The binder covered a varied stretch of its target, a nuclear transport factor 2 family protein from Pseudomonadota: a largely hydrophobic helical face, neighboring strands bearing aromatic residues and arginines, and several polar loops.

Target sequence: MKKVILAVAVLMSSISHASENAKSFFDEYTKLGSNFDVKVASLYANDAKIHSYRVYPHGTERQMEITGEQWKVLVQRVMPLAKMKNDKSTFKNIAIKPEGNGYKIKAHRFSEKKCYTDKGYYMLLKRTEKGQLEIVEEYMETQPQSDC

Starting sequence of the 93-residue minibinder: KKYTPELIDILKILYYAMIYYKKKDPEFAKEIKKYLNEVASEKEYKKKVGDEPTDPEEAKGKKVKLEGYEYNIGKIDGEDLLWIKQRIKIENQ

Predicted structure:
Amino acid sequence: MKKVILAVAVLMSSISHASENAKSFFDEYTKLGSNFDVKVASLYANDAKIHSYRVYPHGTERQMEITGEQWKVLVQRVMPLAKMKNDKSTFKNIAIKPEGNGYKIKAHRFSEKKCYTDKGYYMLLKRTEKGQLEIVEEYMETQPQSDC
Amino acid sequence: KKYTPELIDILKILYYAMIYYKKKDPEFAKEIKKYLNEVASEKEYKKKVGDEPTDPEEAKGKKVKLEGYEYNIGKIDGEDLLWIKQRIKIENQ
């Protein structure tokens, strides 16, 4: 009885700790983003897949993919502009689940600057050789220029 | 090199945005210039645009339609730049 209870508590604690690691990662991601901190770039793998989807008002659909390396360069260049315009997102309905050797995080991303909600947002995390989480995929459904 | 109407519209968007941001955000303006130079030399894109705003506020006031969607230059951001770069790849094929 005690040994079985202890084994269950250890497994539940390990599962809770793993899920809490992904939650802590996403909290850091959002904190860095909302502070326009270029250190957010360090959370991405160089070979990450960063993709966006966009539907224009006249119905044209477009998609784009860049590497994490390309994204890191862009972050360095555009964060001062984003800070000047207070161009940030907030996240609600955050769901985290194990996927492969890491986690998939889904959320509803609200663009504070453009006042639209992206309900398709996700982030895929994998572990590095050192056991640290990093972003290996990020997906956004964006709108063209829009106003609040 | 052949310049489709779409490539000329892309050049206009990038050129006006570069002028608007040149003093406000020099690093962003440098990034915009990099994409301009992927399409054309400075002499060439100035020639193809054919209109040089006299100051950043005139450039900000420009609106350019690209494939049915109207870009407002004062609202160009890093996300727009990424999407325009993708359009450059398509138009150069």
């Amino acid at each position: 009885m005690k040994k079985v209870i202890l084994a269950v508590a250890v497994l539940m604690s390990s599962i809770s700790h793993a899920s809490e690691n992904a939650k802590s990662f996403f909290d850091e991601y959002t904190k860095l983003g909302s502070n326009f901190d270029v250190k957010v770039a360090s959370l991405y793998a160089n070979d990450a897949k960063i993709h966006s989807y966009r539907v224009y008002p006249h119905g044209t659909e477009r998609q784009m993919e860049i590497t994490g390396e390309q994204w890191k360069v862009l972050v360095q260049r555009v964060m001062p502009l984003a800070k000047m315009k207070n161009d940030k997102s907030t996240f609600k309905n955050i769901a985290i689940k194990p996927e492969g050797n890491g986690y998939k995080i889904k959320a509803h991303r609200f663009s504070e600057k453009k006042c639209y909600t992206d309900k398709g947002y996700y982030m895929l995390l994998k572990r590095t050789e050192k056991g640290q989480l990093e972003i290996v995929e990020e997906y956004m459904e964006t709108q063209p220029q829009s106003d609040c | 090199k052949k310049y489709t109407p779409e490539l000329i519209d892309i050049l206009k968007i990038l050129y006006y945005a570069m002028i608007y941001y040149k003093k406000k955000d020099p690093e962003f303006a440098k990034e915009i210039k990099k994409y301009l130079n992927e399409v054309a030399s400075e002499k060439e894109y100035k020639k193809k645009v054919g209109d040089e705003p006299t100051d950043p506020e005139e450039a900000k006031g420009k609106k350019v339609k690209l494939e049915g969607y109207e870009y407002n230059i004062g609202k160009i951001d890093g996300e727009d730049l990424l999407w325009i770069k993708q359009r450059i790849k398509i138009e150069n094929q």

All structures and outcomes here are model predictions, untested by experiment. Each trial made substitutions in the incumbent, the best design up to that point.

## Trial 1: F28I

With F28I, the binder was predicted to bind about as tightly as before. Phe28, in its second helix, had rested against target Leu81. Isoleucine kept that contact and added target Arg77, but the extra reach brought no clear benefit, and the starting design remained the incumbent.

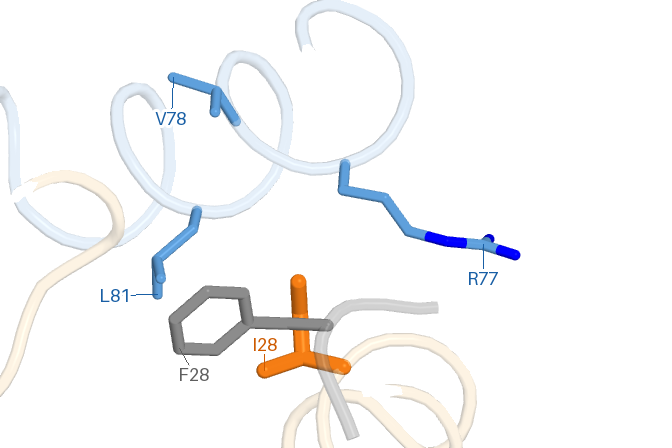
F28I beside target Arg77, Val78 and Leu81, with the old side chain gray, the new one orange and target residues blue. These views use one predicted model apiece and draw its polar contacts as dashes; only those that persist from model to model count as bonds in the text.

## Trial 2: I76S

I76S, in a binder loop, had a roughly neutral influence on modelled binding and was not kept. Ile76 had only grazed target Leu81, Lys85 and Gln145, and serine still brushed the last two. The hydrophobic side chain had probably contributed little.

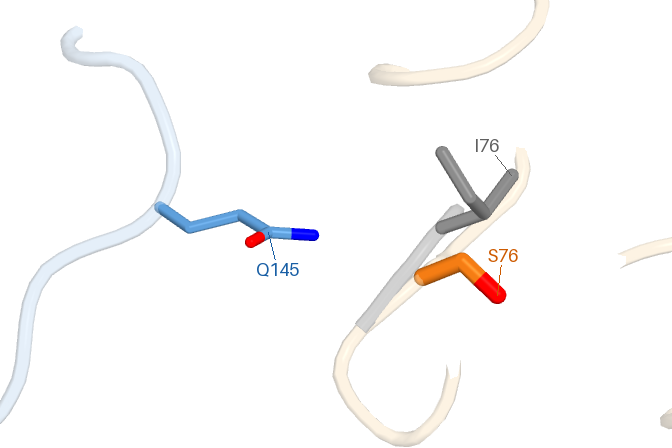
I76S beside target Gln145.

## Trial 3: K85L

For variant K85L, predicted affinity rose far above the incumbent's. The binder's Lys85, in its fifth helix, had no lasting partner on the target, whereas leucine settled against target Leu74. Replacing a charge with a nonpolar side chain likely suited this hydrophobic face. Binder Tyr35 also gained contact with target Arg77, and binder Glu67 a hydrogen bond to target Tyr56. K85L was carried forward.

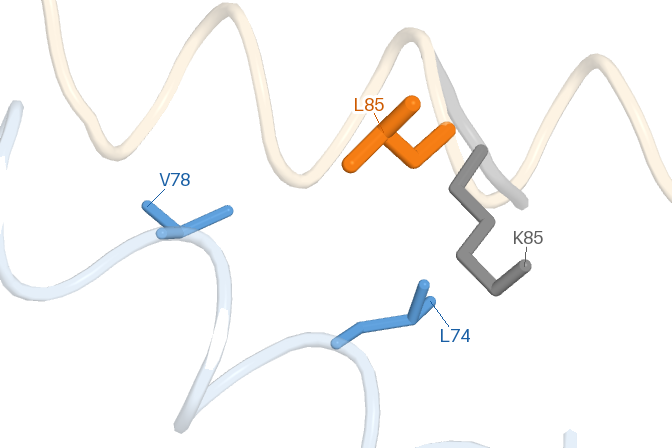
K85L with target Leu74 and Val78, the old binder overlaid on the new pose.

## Trial 4: W83E

With W83E, the binder was predicted to bind far less tightly. Trp83, also in the fifth helix, had spread across target Ser52, Tyr53, Arg54, Arg62 and Met64. Of these, glutamate retained only Arg54 and Met64, while forming a salt bridge with Arg54 and a hydrogen bond to target Tyr56. Those polar links apparently could not replace a broad ring covering the strands, and tryptophan stayed.

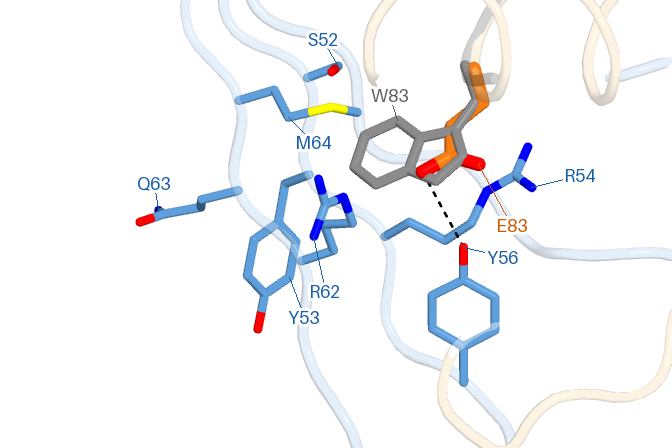
W83E among target Ser52, Tyr53, Arg54, Tyr56, Arg62, Gln63 and Met64.

## Trial 5: Y71S+G74Q

Y71S+G74Q strongly disfavored modelled binding and was dropped. Tyr71, on the binder's second strand, had hydrogen-bonded to target Arg54 and Tyr56 and nestled against Tyr56, Pro144 and Gln145. Serine held none of these. In the adjoining loop, Gln74 preserved glycine's backbone hydrogen bond to target Lys85, but the binder as a whole shifted. Losing the tyrosine is a plausible cause, though glycine's backbone freedom may also have mattered.

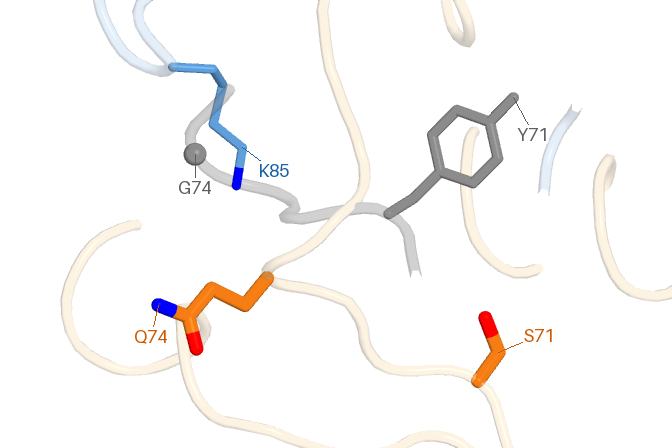
Y71S+G74Q with target Lys85, the old binder overlaid on the new pose.

## Trial 6: N72S

For variant N72S, computed affinity fell far below the incumbent's. Both residues at this strand position made a backbone hydrogen bond to target Gln145, so the local contact does not explain the drop. Farther away, binder Tyr35 lost target Arg77 and binder Glu67 lost target Tyr56, suggesting an indirect effect. Asparagine stayed.

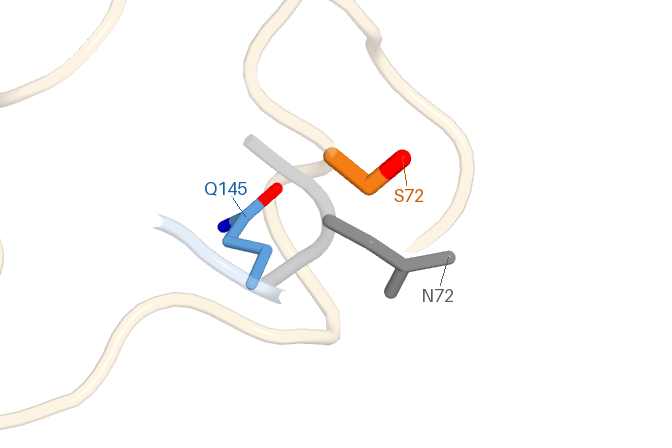
N72S beside target Gln145.

## Trial 7: R87D

With R87D, the binder was expected to bind much less tightly. Arg87, in the fifth helix, had lain against target Met64, close to the like charge of target Arg62. Aspartate turned that apparent repulsion into a salt bridge but gave up Met64, and the binder's Glu67 and Gly68 lost hydrogen bonds to target Tyr56 and His58. These losses may have outweighed the better charge pairing. The incumbent stood.

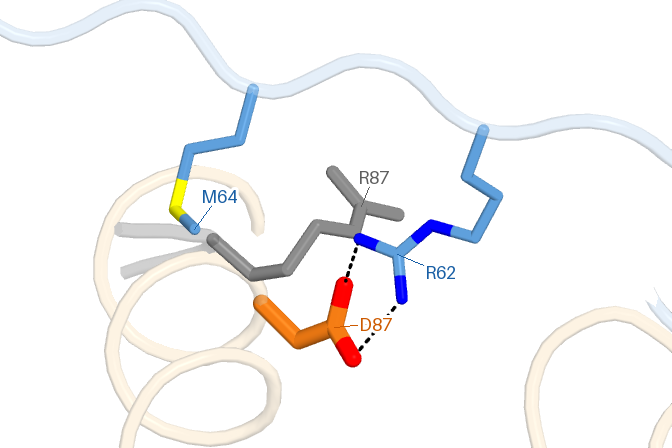
R87D beside target Arg62 and Met64.

## Trial 8: Y21R+W83F

Y21R+W83F weighed heavily against predicted binding and was discarded. Tyr21, in the binder's first helix, had touched target Leu81 and Met84; arginine lost both and brought a positive charge near target Lys85. Binder Phe83 kept target Ser52, Arg54 and Met64 but lacked tryptophan's reach to Tyr53 and Arg62. Either substitution could have been costly.

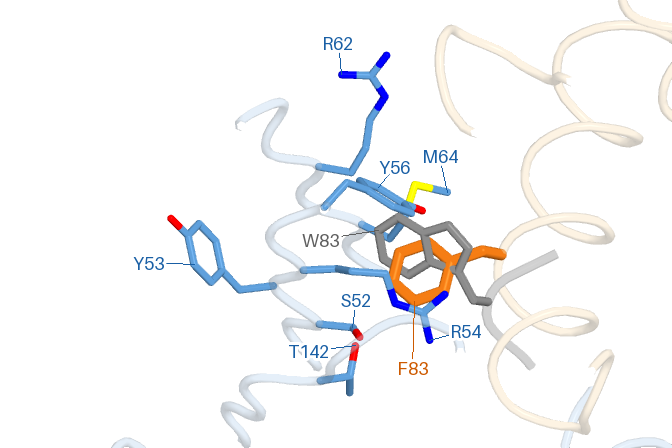
W83F among target Ser52, Tyr53, Arg54, Tyr56, Arg62, Met64 and Thr142.

## Trial 9: F28I

For variant F28I, now made alongside Leu85, predicted affinity increased over the incumbent's. Where binder Phe28 had met only target Leu81, the branched isoleucine touched Pro80, Leu81 and Met84, although those extra contacts need not be the cause. The same substitution had been neutral in the starting design, so its value seemed to depend on the rest of the interface. This time it was carried forward.

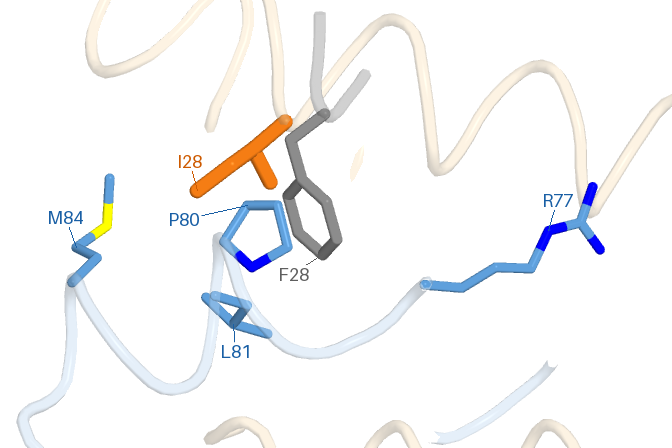
F28I beside target Arg77, Pro80, Leu81 and Met84.

## Trial 10: L82F

With L82F, the binder was predicted to bind less tightly. Leucine and phenylalanine at this fifth-helix position both contacted target Trp71, Leu74, Val75 and Val78. However, binder Gln86 lost its contact with Trp71, and binder Glu79 its salt bridge to target Arg54. The bulkier ring may have displaced its neighbors, and leucine was retained.

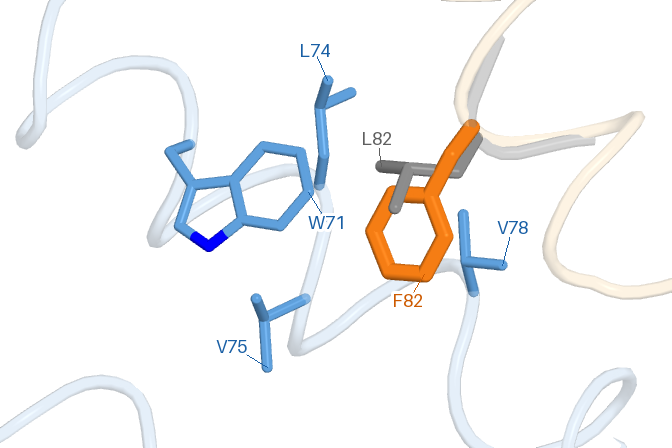
L82F against target Trp71, Leu74, Val75 and Val78.

## Trial 11: Y69I+Q93F

Y69I+Q93F disfavored computed binding and was set aside. On the binder's second strand, Ile69 kept tyrosine's contacts with target Tyr56, Pro57 and Pro144 but lost Gln145, while binder Tyr71 let go of Tyr56 and Pro144. At the binder's tip, Gln93 had skimmed target Gln70, and phenylalanine found no stable partner. Disruption of the tyrosine pair seems the likelier cause, though neither substitution was tested alone.

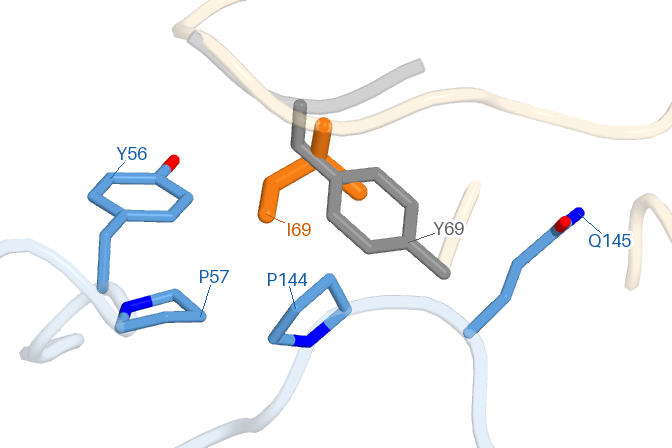
Y69I beside target Tyr56, Pro57, Pro144 and Gln145.

## Trial 12: G78L+R87Y

For variant G78L+R87Y, modelled affinity decreased sharply. Within the binder's fifth helix, Leu78 kept glycine's backbone hydrogen bond to target Asp87 and added contact with Ala82. Binder Tyr87 retained target Met64 and met Arg62 without a like charge. Yet binder Tyr21 lost target Leu81 and Met84, and binder Asp25 lost Met84 too. Accommodating the new side chains may have loosened packing elsewhere, and neither was kept.

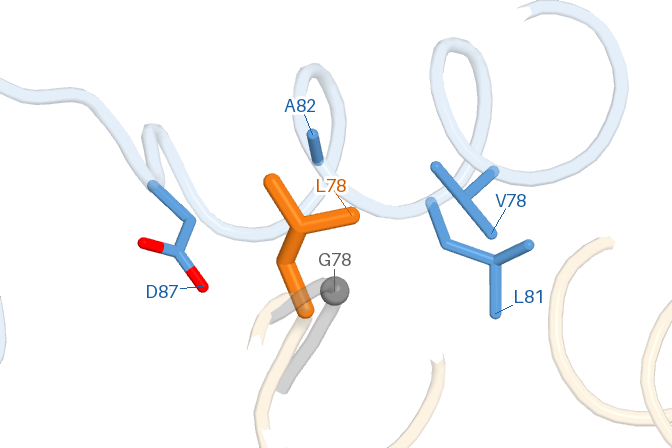
G78L beside target Val78, Leu81, Ala82 and Asp87.

## Trial 13: E31G+Y35S

With E31G+Y35S, the binder was predicted to bind more tightly. In its second helix, Glu31 had made no persistent contact, and glycine only brushed target Arg77. Binder Tyr35 had leaned on that arginine and hydrogen-bonded to its backbone; serine made a hydrogen bond to Arg77 without the packing. Binder Lys24 and Glu27 now reached target Met84 and Pro80, respectively, so smaller residues perhaps let the helix settle closer. Both were carried forward, their separate contributions unknown.

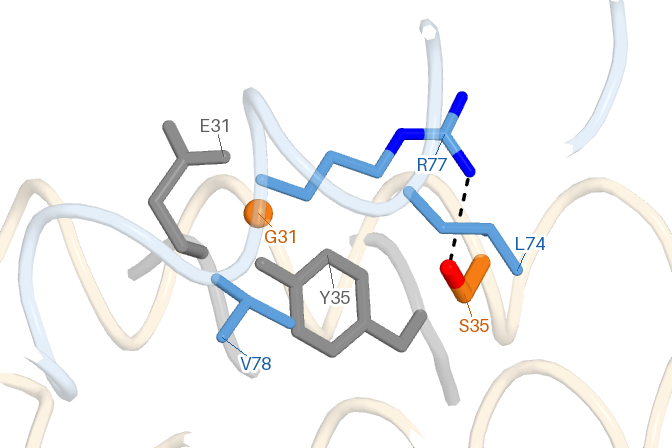
E31G+Y35S with target Leu74, Arg77 and Val78.

## Trial 14: E67Y

E67Y, in a binder loop, had little influence on predicted binding. Tyrosine lay against target Tyr56 and Arg62 as glutamate had, but without the hydrogen bond to Tyr56. That bond therefore appeared dispensable here, a reason for caution in blaming earlier drops on its loss. The incumbent kept glutamate.

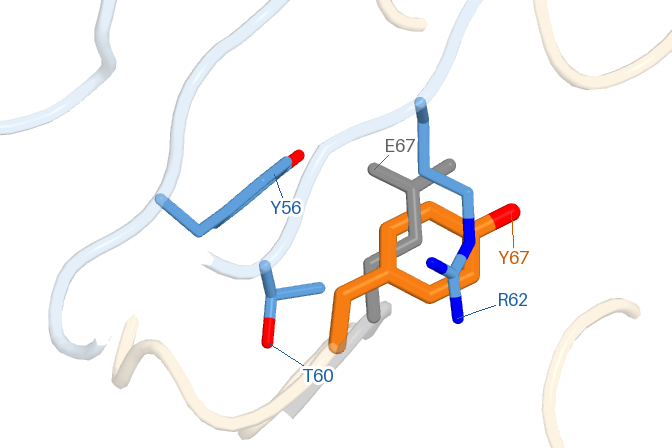
E67Y beside target Tyr56, Thr60 and Arg62.

## Trial 15: I28L

For variant I28L, computed affinity roughly matched the incumbent's. Leucine kept target Leu81 but lost Pro80 and Met84, and binder Lys24 also parted from Met84. Breadth of contact alone thus did not explain the preferences at position 28. Isoleucine stayed.

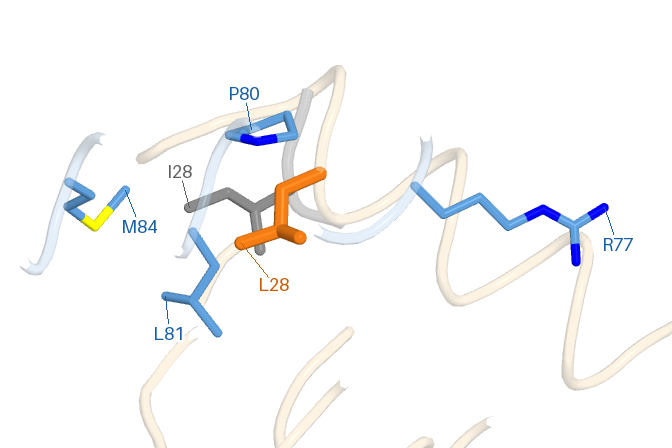
I28L beside target Arg77, Pro80, Leu81 and Met84.

## What the predictions favored

The best design was the incumbent from trial 13, carrying F28I+E31G+Y35S+K85L. Its predicted binding was far better than the starting design's, and its interface was modelled with confidence.

Final sequence: KKYTPELIDILKILYYAMIYYKKKDPEIAKGIKKSLNEVASEKEYKKKVGDEPTDPEEAKGKKVKLEGYEYNIGKIDGEDLLWILQRIKIENQ

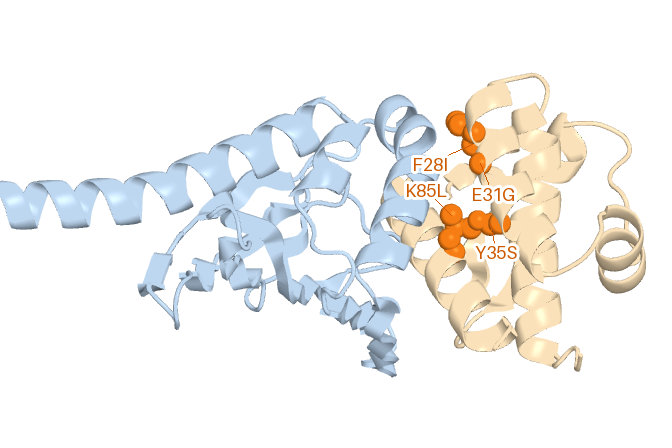
The final complex, with the target pale blue, the binder pale orange and side chains that differ from the start as orange spheres.

Against the target's helical face, the predictions favored aliphatic binder residues: Leu85 on target Leu74, leucine over phenylalanine at 82, and isoleucine or leucine at 28, alongside Tyr21. Near target Arg77, they preferred the small binder pair Gly31 and Ser35.

Over the target's strands and adjoining loops, they favored large aromatics: the binder's Trp83 most clearly, and Tyr69 and Tyr71 on the evidence of paired substitutions. Binder Glu79 and Asp80, never varied, supplied salt bridges to target Arg54 and Lys114.

The predictions argued against leaving lysine at binder position 85, replacing Asn72 with serine, or introducing acidic residues at 83 and 87, where a new salt bridge came with lost packing and much weaker modelled binding.